# Side-chain choices in a nanobody against a UPF0033 domain

A lone tryptophan sits in a loop of the target, a UPF0033 domain-containing protein from Alphaproteobacteria, beside strands bearing both hydrophobic and charged side chains. A 120-residue nanobody (VHH) was varied against this surface. All structures and binding effects described here were computed, and none was measured.

Target sequence: MGDAPENAVGEECGPEVLLDVMGQKCPIPVLRAKKRLERLEPGRLVRIFTTDPVSRIDIPHFCAEAGHELVETRDRGTWVEFLIRRGSEISQTD

Starting nanobody: EVQLLESGGGEVQPGGSLRLSCAASGFTISSYPTSWYRQAPGKQREWVSVIFFTGYTLYAESVKGRFTISRDNAKNTLYLQMSSLRAEDTAVYYCAKDSYSAAGKSPIYWGQGTLVTVKP

Predicted complex (target, then binder):
């Protein structure tokens, strides 16, 4: 079981997409997260790297409103990582 | 297989300069965050600097203004330019690559380390 192949068994742990928004300020990190998650299948993971302190508020809020799961927040001091699972639910009625 | 090979360590006087190199293989250095860490004798390993996919860089407060992280994508090599060195910079310096997988499991690949000693 390596990082390379898609594993038909144990399957919801696919490789995460890395999204580098370092140095970018509100609203860019949330907008980029939104766009990337919209293009992924439900259940896929995105890890977002951000230096904007506003992201500590905006990313969790976005996840709650859009129906995505905020799986992990990793505070590295000078930057923060958010691991987000693409929701299966239907915000597309908006 | 991921490999990281540090070089450039040595003995230097206070106020001096060194450039460390980390030759990477098994991955493309510009596609992952890559970092320098250091471990002084008897202390825990501490983060020094990181460079991200877009080239964005960050530094520990203790080294800001004195150290510069960079990379050469054509050589797949990470660098740390150290200047204004102080006794407290004495440590084994490690190059590191985070790996990112689902469920937050993120093993770090480490090099073997290169020793930097700052002495009069």
């Amino acid at each position: 079981m390596g990082d390379a192949p898609e594993n038909a068994v144990g399957e919801e742990c696919g490789p995460e997409v890395l999204l580098d928004v370092m140095g970018q300020k509100c609203p860019i990190p949330v907008l980029r997260a939104k766009k990337r998650l919209e293009r992924l299948e439900p259940g896929r993971l995105v890890r977002i790297f951000t230096t904007d302190p506003v992201s500590r508020i905006d990313i969790p809020h976005f996840c709650a409103e859009a129906g995505h799961e905020l799986v992990e927040t990793r505070d590295r001091g000078t930057w923060v990582e958010f691991l987000i699972r693409r929701g299966s639910e239907i915000s597309q009625t908006d | 297989e991921v490999q990281l090979l540090e070089s450039g360590g040595g003995e230097v006087q206070p106020g001096g300069s060194l450039r460390l190199s980390c030759a990477a293989s098994g991955f493309t250095i510009s596609s992952y965050p890559t970092s320098w860490y250091r471990q002084a004798p008897g202390k825990q390993r501490e983060w020094v600097s990181v460079i991200f996919f877009t080239g964005y860089t960050l530094y520990a407060e203790s080294v800001k203004g004195r150290f510069t992280i960079s990379r050469d994508n054509a050589k797949n090599t990470l660098y740390l330019q150290m200047s204004s060195l102080r006794a407290e910079d004495t440590a084994v310096y490690y190059c590191a690559k985070d790996s990112y997988s689902a469920a937050g499991k993120s093993p770090i690949y480490w090099g073997q380390g290169t020793l930097v000693t700052v002495k009069p």

Numbering runs sequentially along each chain and follows no antibody scheme. In the starting model, binder Trp47, Val50, Phe52 and Leu58 gathered around target Trp79. CDR1 rested on target Leu18 and Phe49, CDR2 hydrogen-bonded to target Asp20, and CDR3 reached target Arg47 and Arg74. Each variant was made from the current lead, initially this starting design.

## 1. p.Tyr100Trp

With p.Tyr100Trp in place, the binder was predicted to fall far short of the current lead. In CDR3, Tyr100 had lain against target Glu16, Leu18, Arg47 and Phe49, whereas the tryptophan variant could not be placed reliably. The larger indole may have fitted this patch poorly.

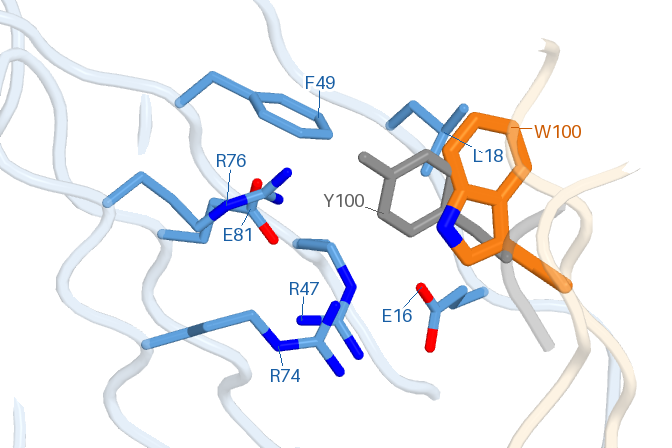
The p.Tyr100Trp variant laid onto the earlier pose, with the old side chain gray, the new one orange, and target residues including Leu18, Arg47 and Phe49 blue. The close-ups each come from a single predicted structure, whose polar contacts are dashed; a bond that most other predictions lack is treated as absent in the text.

## 2. p.Tyr100His

The binder was modified through p.Tyr100His, and its predicted affinity fell. No dependable pose remained to show what replaced the tyrosine's contacts. Since histidine is smaller and more polar, the two substitutions suggested that an aromatic ring alone was insufficient, and Tyr100 stayed.

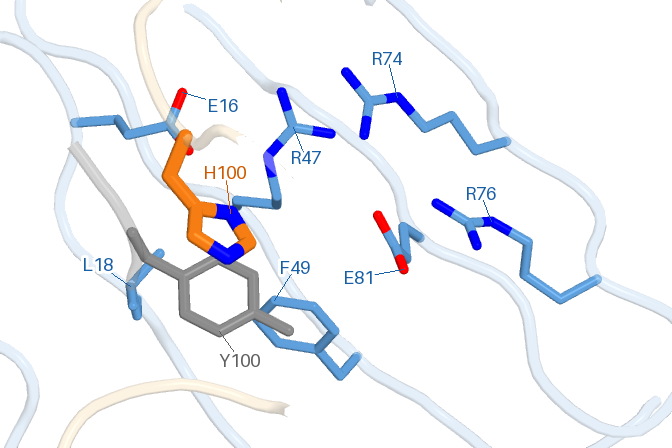
Mutation p.Tyr100His beside target Glu16, Leu18, Arg47 and Phe49.

## 3. p.Leu58Tyr

Introducing p.Leu58Tyr into CDR2 greatly decreased computed affinity. Leucine had nestled among target Met22, Thr51, Thr78 and Trp79, but with tyrosine the binding geometry became uncertain. A long, rigid ring probably could not occupy the same space, and leucine was retained.

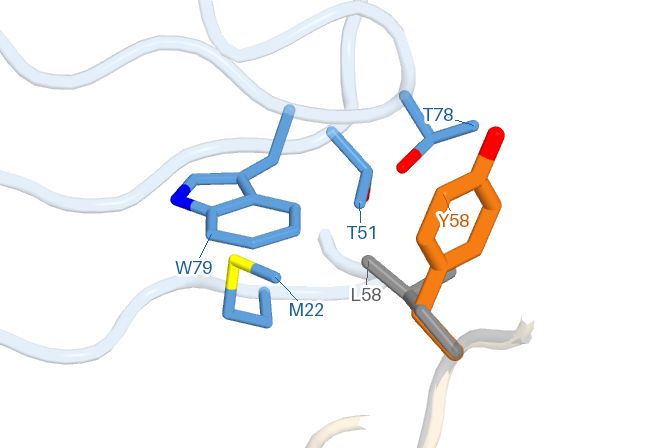
The p.Leu58Tyr variant laid onto the earlier pose, with target Met22, Thr51, Thr78 and Trp79.

## 4. p.Phe52Val + p.Ala102His

When p.Phe52Val + p.Ala102His was put into the binder, modelled affinity fell. Phe52 in CDR2 had covered target Asp20, Met22, Phe49 and Trp79, while Ala102 in CDR3 only grazed target Gly14, Glu16 and Leu45. The variant gave no reliable pose and was dropped, leaving the two effects unseparated.

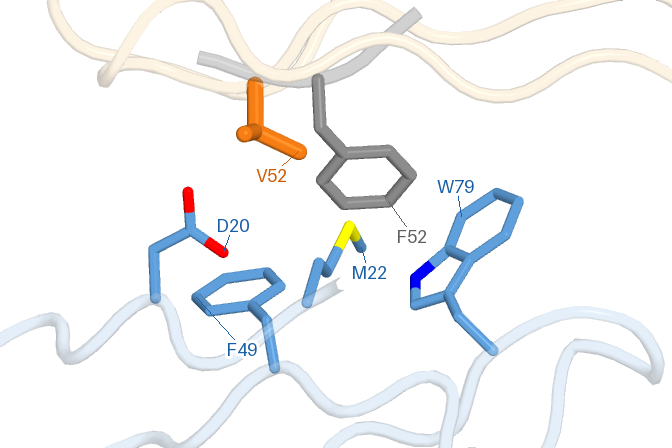
Mutation p.Phe52Val with target Asp20, Met22, Phe49 and Trp79.

## 5. p.Phe53Met

Carrying p.Phe53Met, the binder was predicted to outbind the current lead by a wide margin. Like phenylalanine, methionine at this CDR2 position touched target Leu18, Asp20 and Phe49 and made a backbone hydrogen bond to Asp20. Neighbouring binder Phe52 lost its contact with Asp20.

These contacts did not explain the gain, although a flexible thioether chain may have settled more comfortably than a rigid ring. The variant became the current lead.

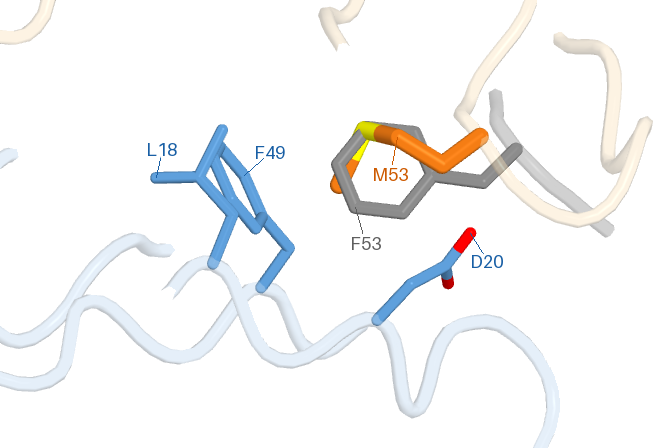
Mutation p.Phe53Met with target Leu18, Asp20 and Phe49.

## 6. p.Phe52Ser + p.Ser106Tyr

The binder was altered by p.Phe52Ser + p.Ser106Tyr, and its predicted affinity rose. Ser52 kept the contact with target Met22, gave up Phe49 and Trp79, and hydrogen-bonded to Asp20. In CDR3, position 106 lost a hydrogen bond to target Arg74 and found no lasting partner.

As the binder shifted, its framework Tyr37 hydrogen-bonded to target Arg76, its Asp98 moved away from the like charge of target Glu81, and its Tyr100 left target Leu18 and Phe49. Better polar pairing plausibly outweighed the lost packing, though neither mutation could be credited alone. Both were carried forward.

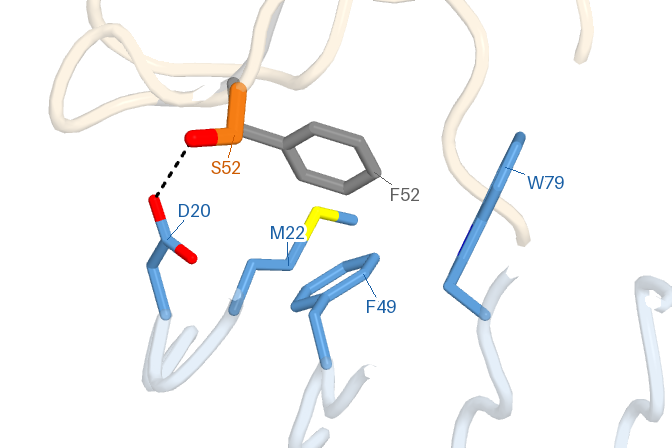
Mutation p.Phe52Ser with target Asp20, Met22, Phe49 and Trp79.

## 7. p.Asp98Gly

Introducing p.Asp98Gly into CDR3 sharply decreased expected affinity. Aspartate had formed a salt bridge with target Arg76, whereas glycine made no persistent contact. The pose moved, and binder Tyr37 lost its hydrogen bond to the same arginine. The carboxylate, which seemed to anchor this region, was kept.

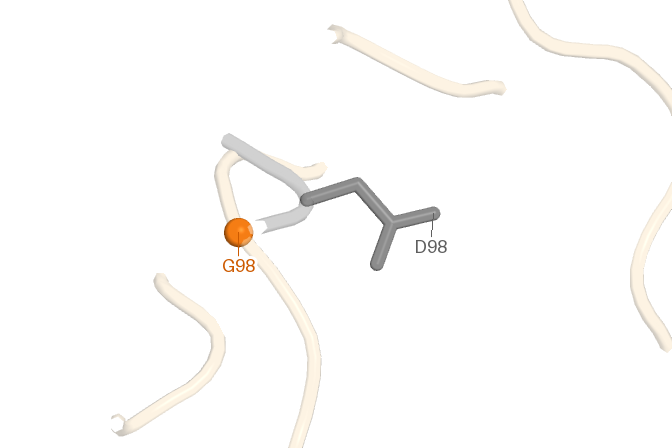
Mutation p.Asp98Gly, with the old binder laid onto the new pose and no target residue close enough to draw.

## 8. p.Val50Trp

When p.Val50Trp was put into CDR2, predicted affinity fell steeply. Valine had touched only target Trp79, and tryptophan reached Met22 and Phe49 as well. However, the binder shifted, separating its Tyr37 from target Arg76 and its Ser52 from target Met22. The added bulk apparently disturbed more than it contributed, so valine remained.

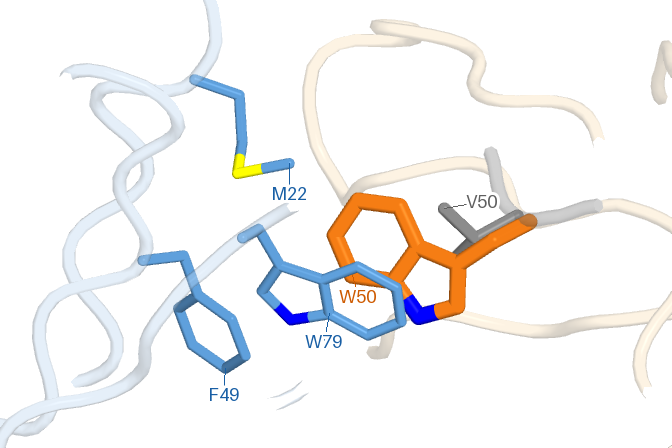
Mutation p.Val50Trp with target Met22, Phe49 and Trp79.

## 9. p.Pro33Val

With p.Pro33Val in place, the binder was predicted to roughly match the current lead. Either small hydrophobic residue at this CDR1 position rested on target Phe49. A shift returned binder Tyr100 to target Leu18 and Phe49, but brought binder Asp98 near target Glu81 and broke the bond from binder Tyr37 to target Arg76. These changes may have cancelled, and proline stayed.

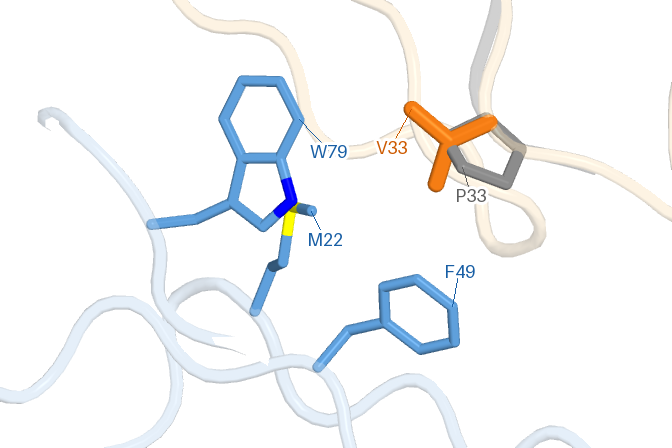
Mutation p.Pro33Val with target Met22, Phe49 and Trp79.

## 10. p.Gly104Arg

CDR3 was modified through p.Gly104Arg, and computed affinity rose. Glycine had merely brushed target Glu72. Arginine formed a salt bridge with target Glu16 and lay against Leu45 and Leu83, probably putting both its charged tip and its hydrocarbon stem to use.

In the adjusted pose, binder Asp98 gained a salt bridge and a backbone hydrogen bond to target Arg74, and binder Ser101 bonded to target Arg47. Binder Trp47 and Met53 lost contact with target Thr78 and Leu18, respectively. This variant became the current lead.

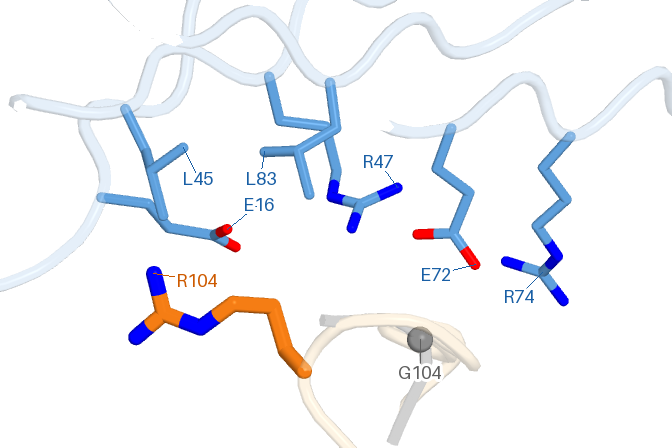
Mutation p.Gly104Arg with target Glu16, Leu45, Glu72 and Leu83.

## 11. p.Ser52Met

Introducing p.Ser52Met greatly decreased modelled affinity. Methionine lay against target Asp20, Met22 and Phe49 but lacked serine's hydrogen bond to Asp20. The pose also changed, costing binder Asp98 its backbone bond to target Arg74. Extra packing seemed a poor substitute for the hydroxyl, and serine was retained.

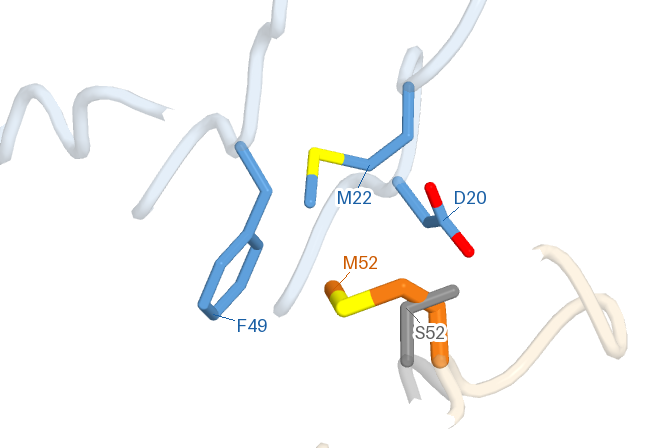
Mutation p.Ser52Met with target Asp20, Met22 and Phe49.

## 12. p.Leu58Val + p.Asp98Glu

When the binder received p.Leu58Val + p.Asp98Glu, its predicted affinity dropped sharply. The shorter Val58 kept target Thr78 but lost Thr51 and Trp79. Glu98 preserved the salt bridges to target Arg74 and Arg76, though not the backbone bond to Arg74, and binder Ser101 and Ala102 lost their bonds to target Glu72. Either change in length could have been responsible, and neither was kept.

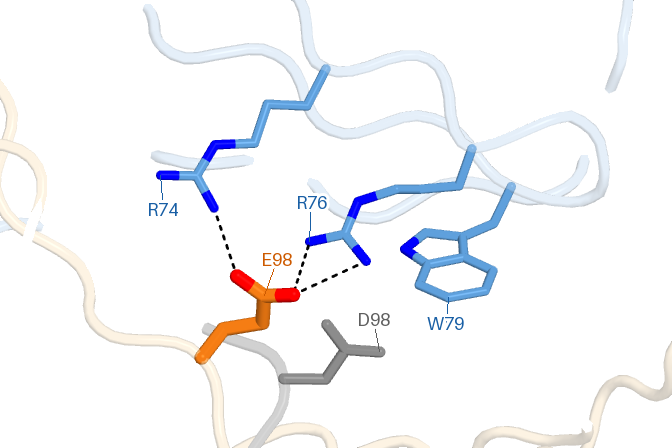
Mutation p.Asp98Glu with target Arg74, Arg76 and Trp79.

## 13. p.Ser52Arg + p.Ala102Val

With p.Ser52Arg + p.Ala102Val in place, the binder was expected to bind far more weakly than the current lead. Ser52 had hydrogen-bonded to target Asp20, and the Ala102 backbone to target Glu72. No trustworthy pose emerged for the variant, which was set aside. Arginine may have been too long despite its complementary charge, or branched valine may have strained CDR3.

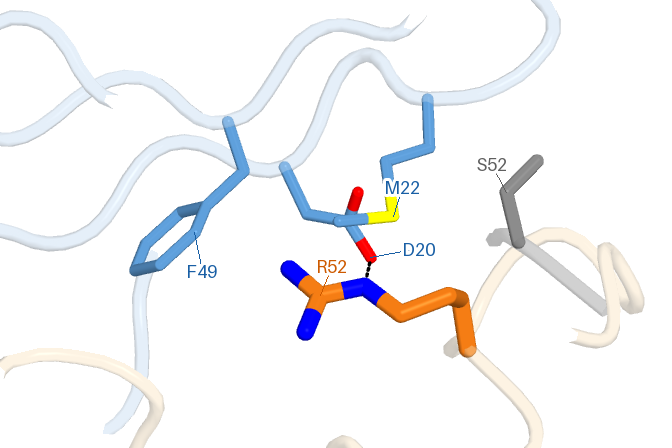
Mutation p.Ser52Arg with target Asp20, Met22 and Phe49.

## 14. p.Ser52Gly + p.Ala103Lys

The binder was changed through p.Ser52Gly + p.Ala103Lys, and its computed affinity fell steeply. Lacking the hydroxyl, Gly52 only skimmed target Asp20 and Met22. In CDR3, Ala103 had held target Glu72 by packing and a backbone hydrogen bond, whereas Lys103 found no stable partner despite its positive charge. Binder Thr54 also lost a hydrogen bond to Asp20 as the pose moved. With both loops disturbed, the cause stayed unresolved, and the pair was discarded.

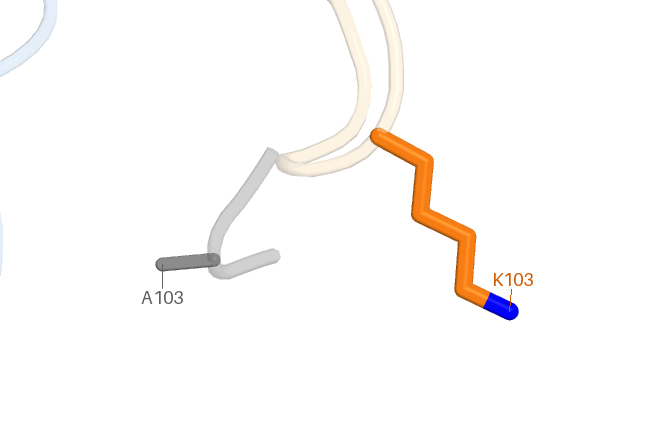
Mutation p.Ala103Lys, with the old binder laid onto the new pose and no target residue near enough to draw.

## 15. p.Ser101Trp

Introducing p.Ser101Trp into CDR3 greatly reduced predicted affinity. Serine had hydrogen-bonded to target Arg47 and Glu72. Tryptophan instead met Ala4, Glu12, Gly14 and Pro15 near the target's N-terminus, while binder Asp98 and Ala102 lost their backbone bonds to the target. The new packing apparently could not replace this polar network, so serine stayed.

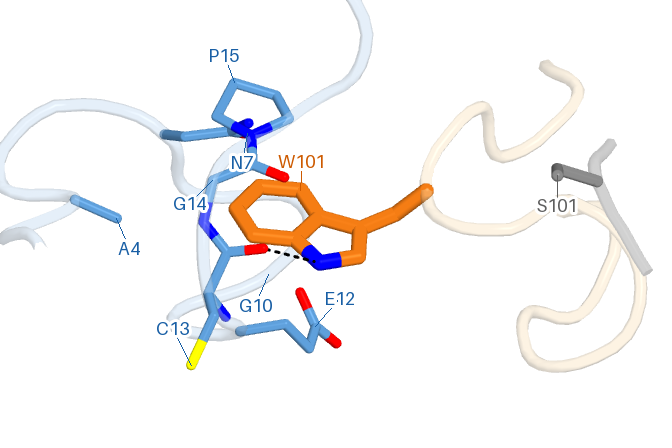
Mutation p.Ser101Trp, with the old binder laid onto the new pose, near target Ala4, Glu12, Gly14 and Pro15.

## 16. p.Ser52Val

When p.Ser52Val was put into the binder, expected affinity fell heavily. The complex could no longer be modelled with confidence, and the mutation was rejected. Valine is fairly small, but it is branched and its side chain cannot hydrogen-bond to target Asp20, which suggested that serine offered more than compactness.

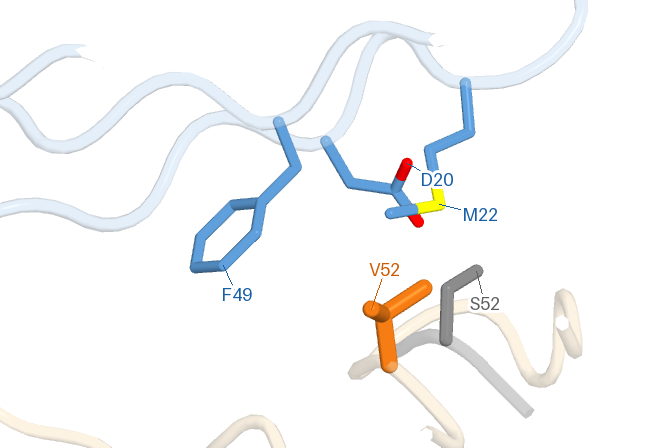
Mutation p.Ser52Val with target Asp20, Met22 and Phe49.

## 17. p.Tyr32Lys + p.Tyr100Leu

Bearing p.Tyr32Lys + p.Tyr100Leu, the binder was predicted to trail far behind the current lead. Tyr32 in CDR1 had rested on target Leu18, which lysine scarcely reached. Position 100 left target Arg74 for Leu18, Arg47 and Phe49, adding a backbone bond to Arg47. Meanwhile, binder Asp98 lost its hold on Arg74, and binder Tyr37 its bond to target Arg76. Either mutation might have driven this rearrangement, and both tyrosines were retained.

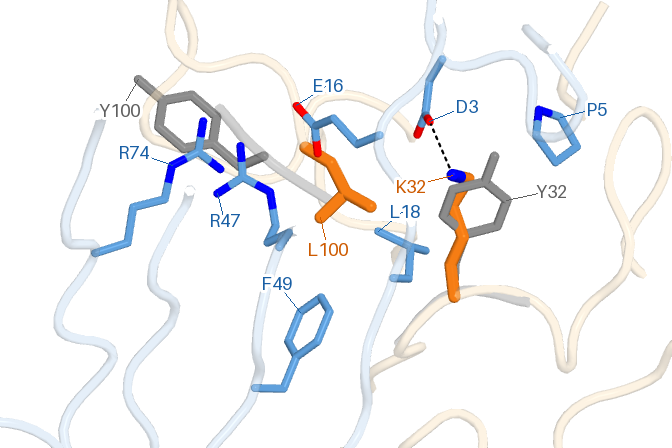
Mutations p.Tyr32Lys + p.Tyr100Leu, with the old binder laid onto the new pose, near target Leu18, Arg47, Phe49 and Arg74.

## 18. p.Tyr106Gln

The binder was modified through p.Tyr106Gln, and its predicted affinity held about steady. Tyrosine had only grazed target Glu16, and glutamine made no lasting contact, although binder Arg104 gained packing against Glu16 and a hydrogen bond to the backbone of target Gly14. Position 106 seemed tolerant, hinting without proof that Ser52 had mattered more in variant 6. The current lead was unchanged.

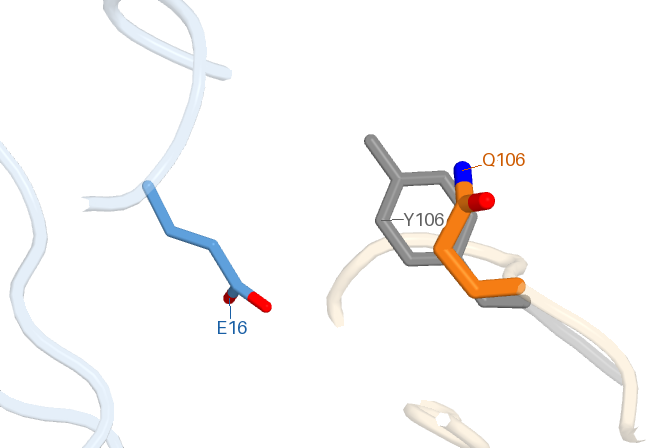
Mutation p.Tyr106Gln beside target Glu16.

## The resulting design

The best design overall was variant 10, carrying p.Phe52Ser + p.Phe53Met + p.Gly104Arg + p.Ser106Tyr. Its interface was modelled with confidence, and it was predicted to bind far better than the starting nanobody.

Final sequence: EVQLLESGGGEVQPGGSLRLSCAASGFTISSYPTSWYRQAPGKQREWVSVISMTGYTLYAESVKGRFTISRDNAKNTLYLQMSSLRAEDTAVYYCAKDSYSAARKYPIYWGQGTLVTVKP

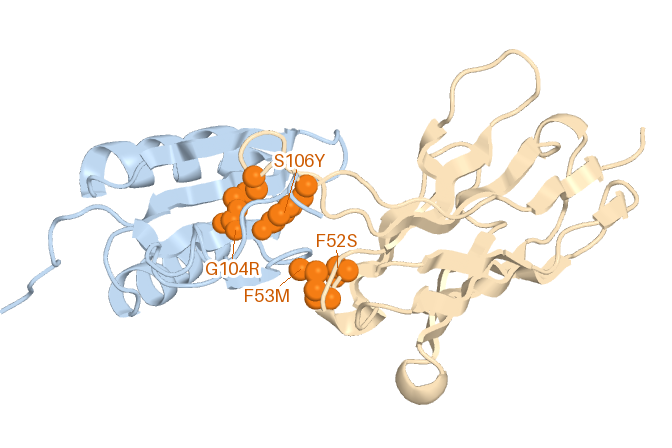
The whole final complex, with the target pale blue, the binder pale orange, and side chains that differ from the start as orange spheres.

## What the target wants from a binder

Around target Asp20, the predictions favored a small hydrogen-bonding serine at binder position 52 and a flexible methionine at 53, alongside the hydrogen bonds of Thr54. Target Trp79 was covered by binder Trp47, Val50 and Leu58, with moderate aliphatic side chains preferred over aromatics at 50 and 58. Binder Tyr32 and Pro33 covered target Leu18 and Phe49.

On the charged part of the site, the predictions favored binder Asp98 against target Arg74 and Arg76, supported by binder Tyr37 and Tyr100. They also favored an arginine at 104, reaching target Glu16, Leu45 and Leu83. Small residues at binder positions 101 to 103 kept their hydrogen bonds to target Glu72, although only 101 was tested alone. Binder positions 33 and 106 tolerated valine and glutamine, respectively.

The predictions disfavored bulky rings at binder positions 50, 58 and 101, and every tested replacement of Ser52, Asp98 or Tyr100. Above all, they argued against adding packing at the expense of hydrogen bonds and salt bridges to target Asp20, Glu72, Arg74 and Arg76.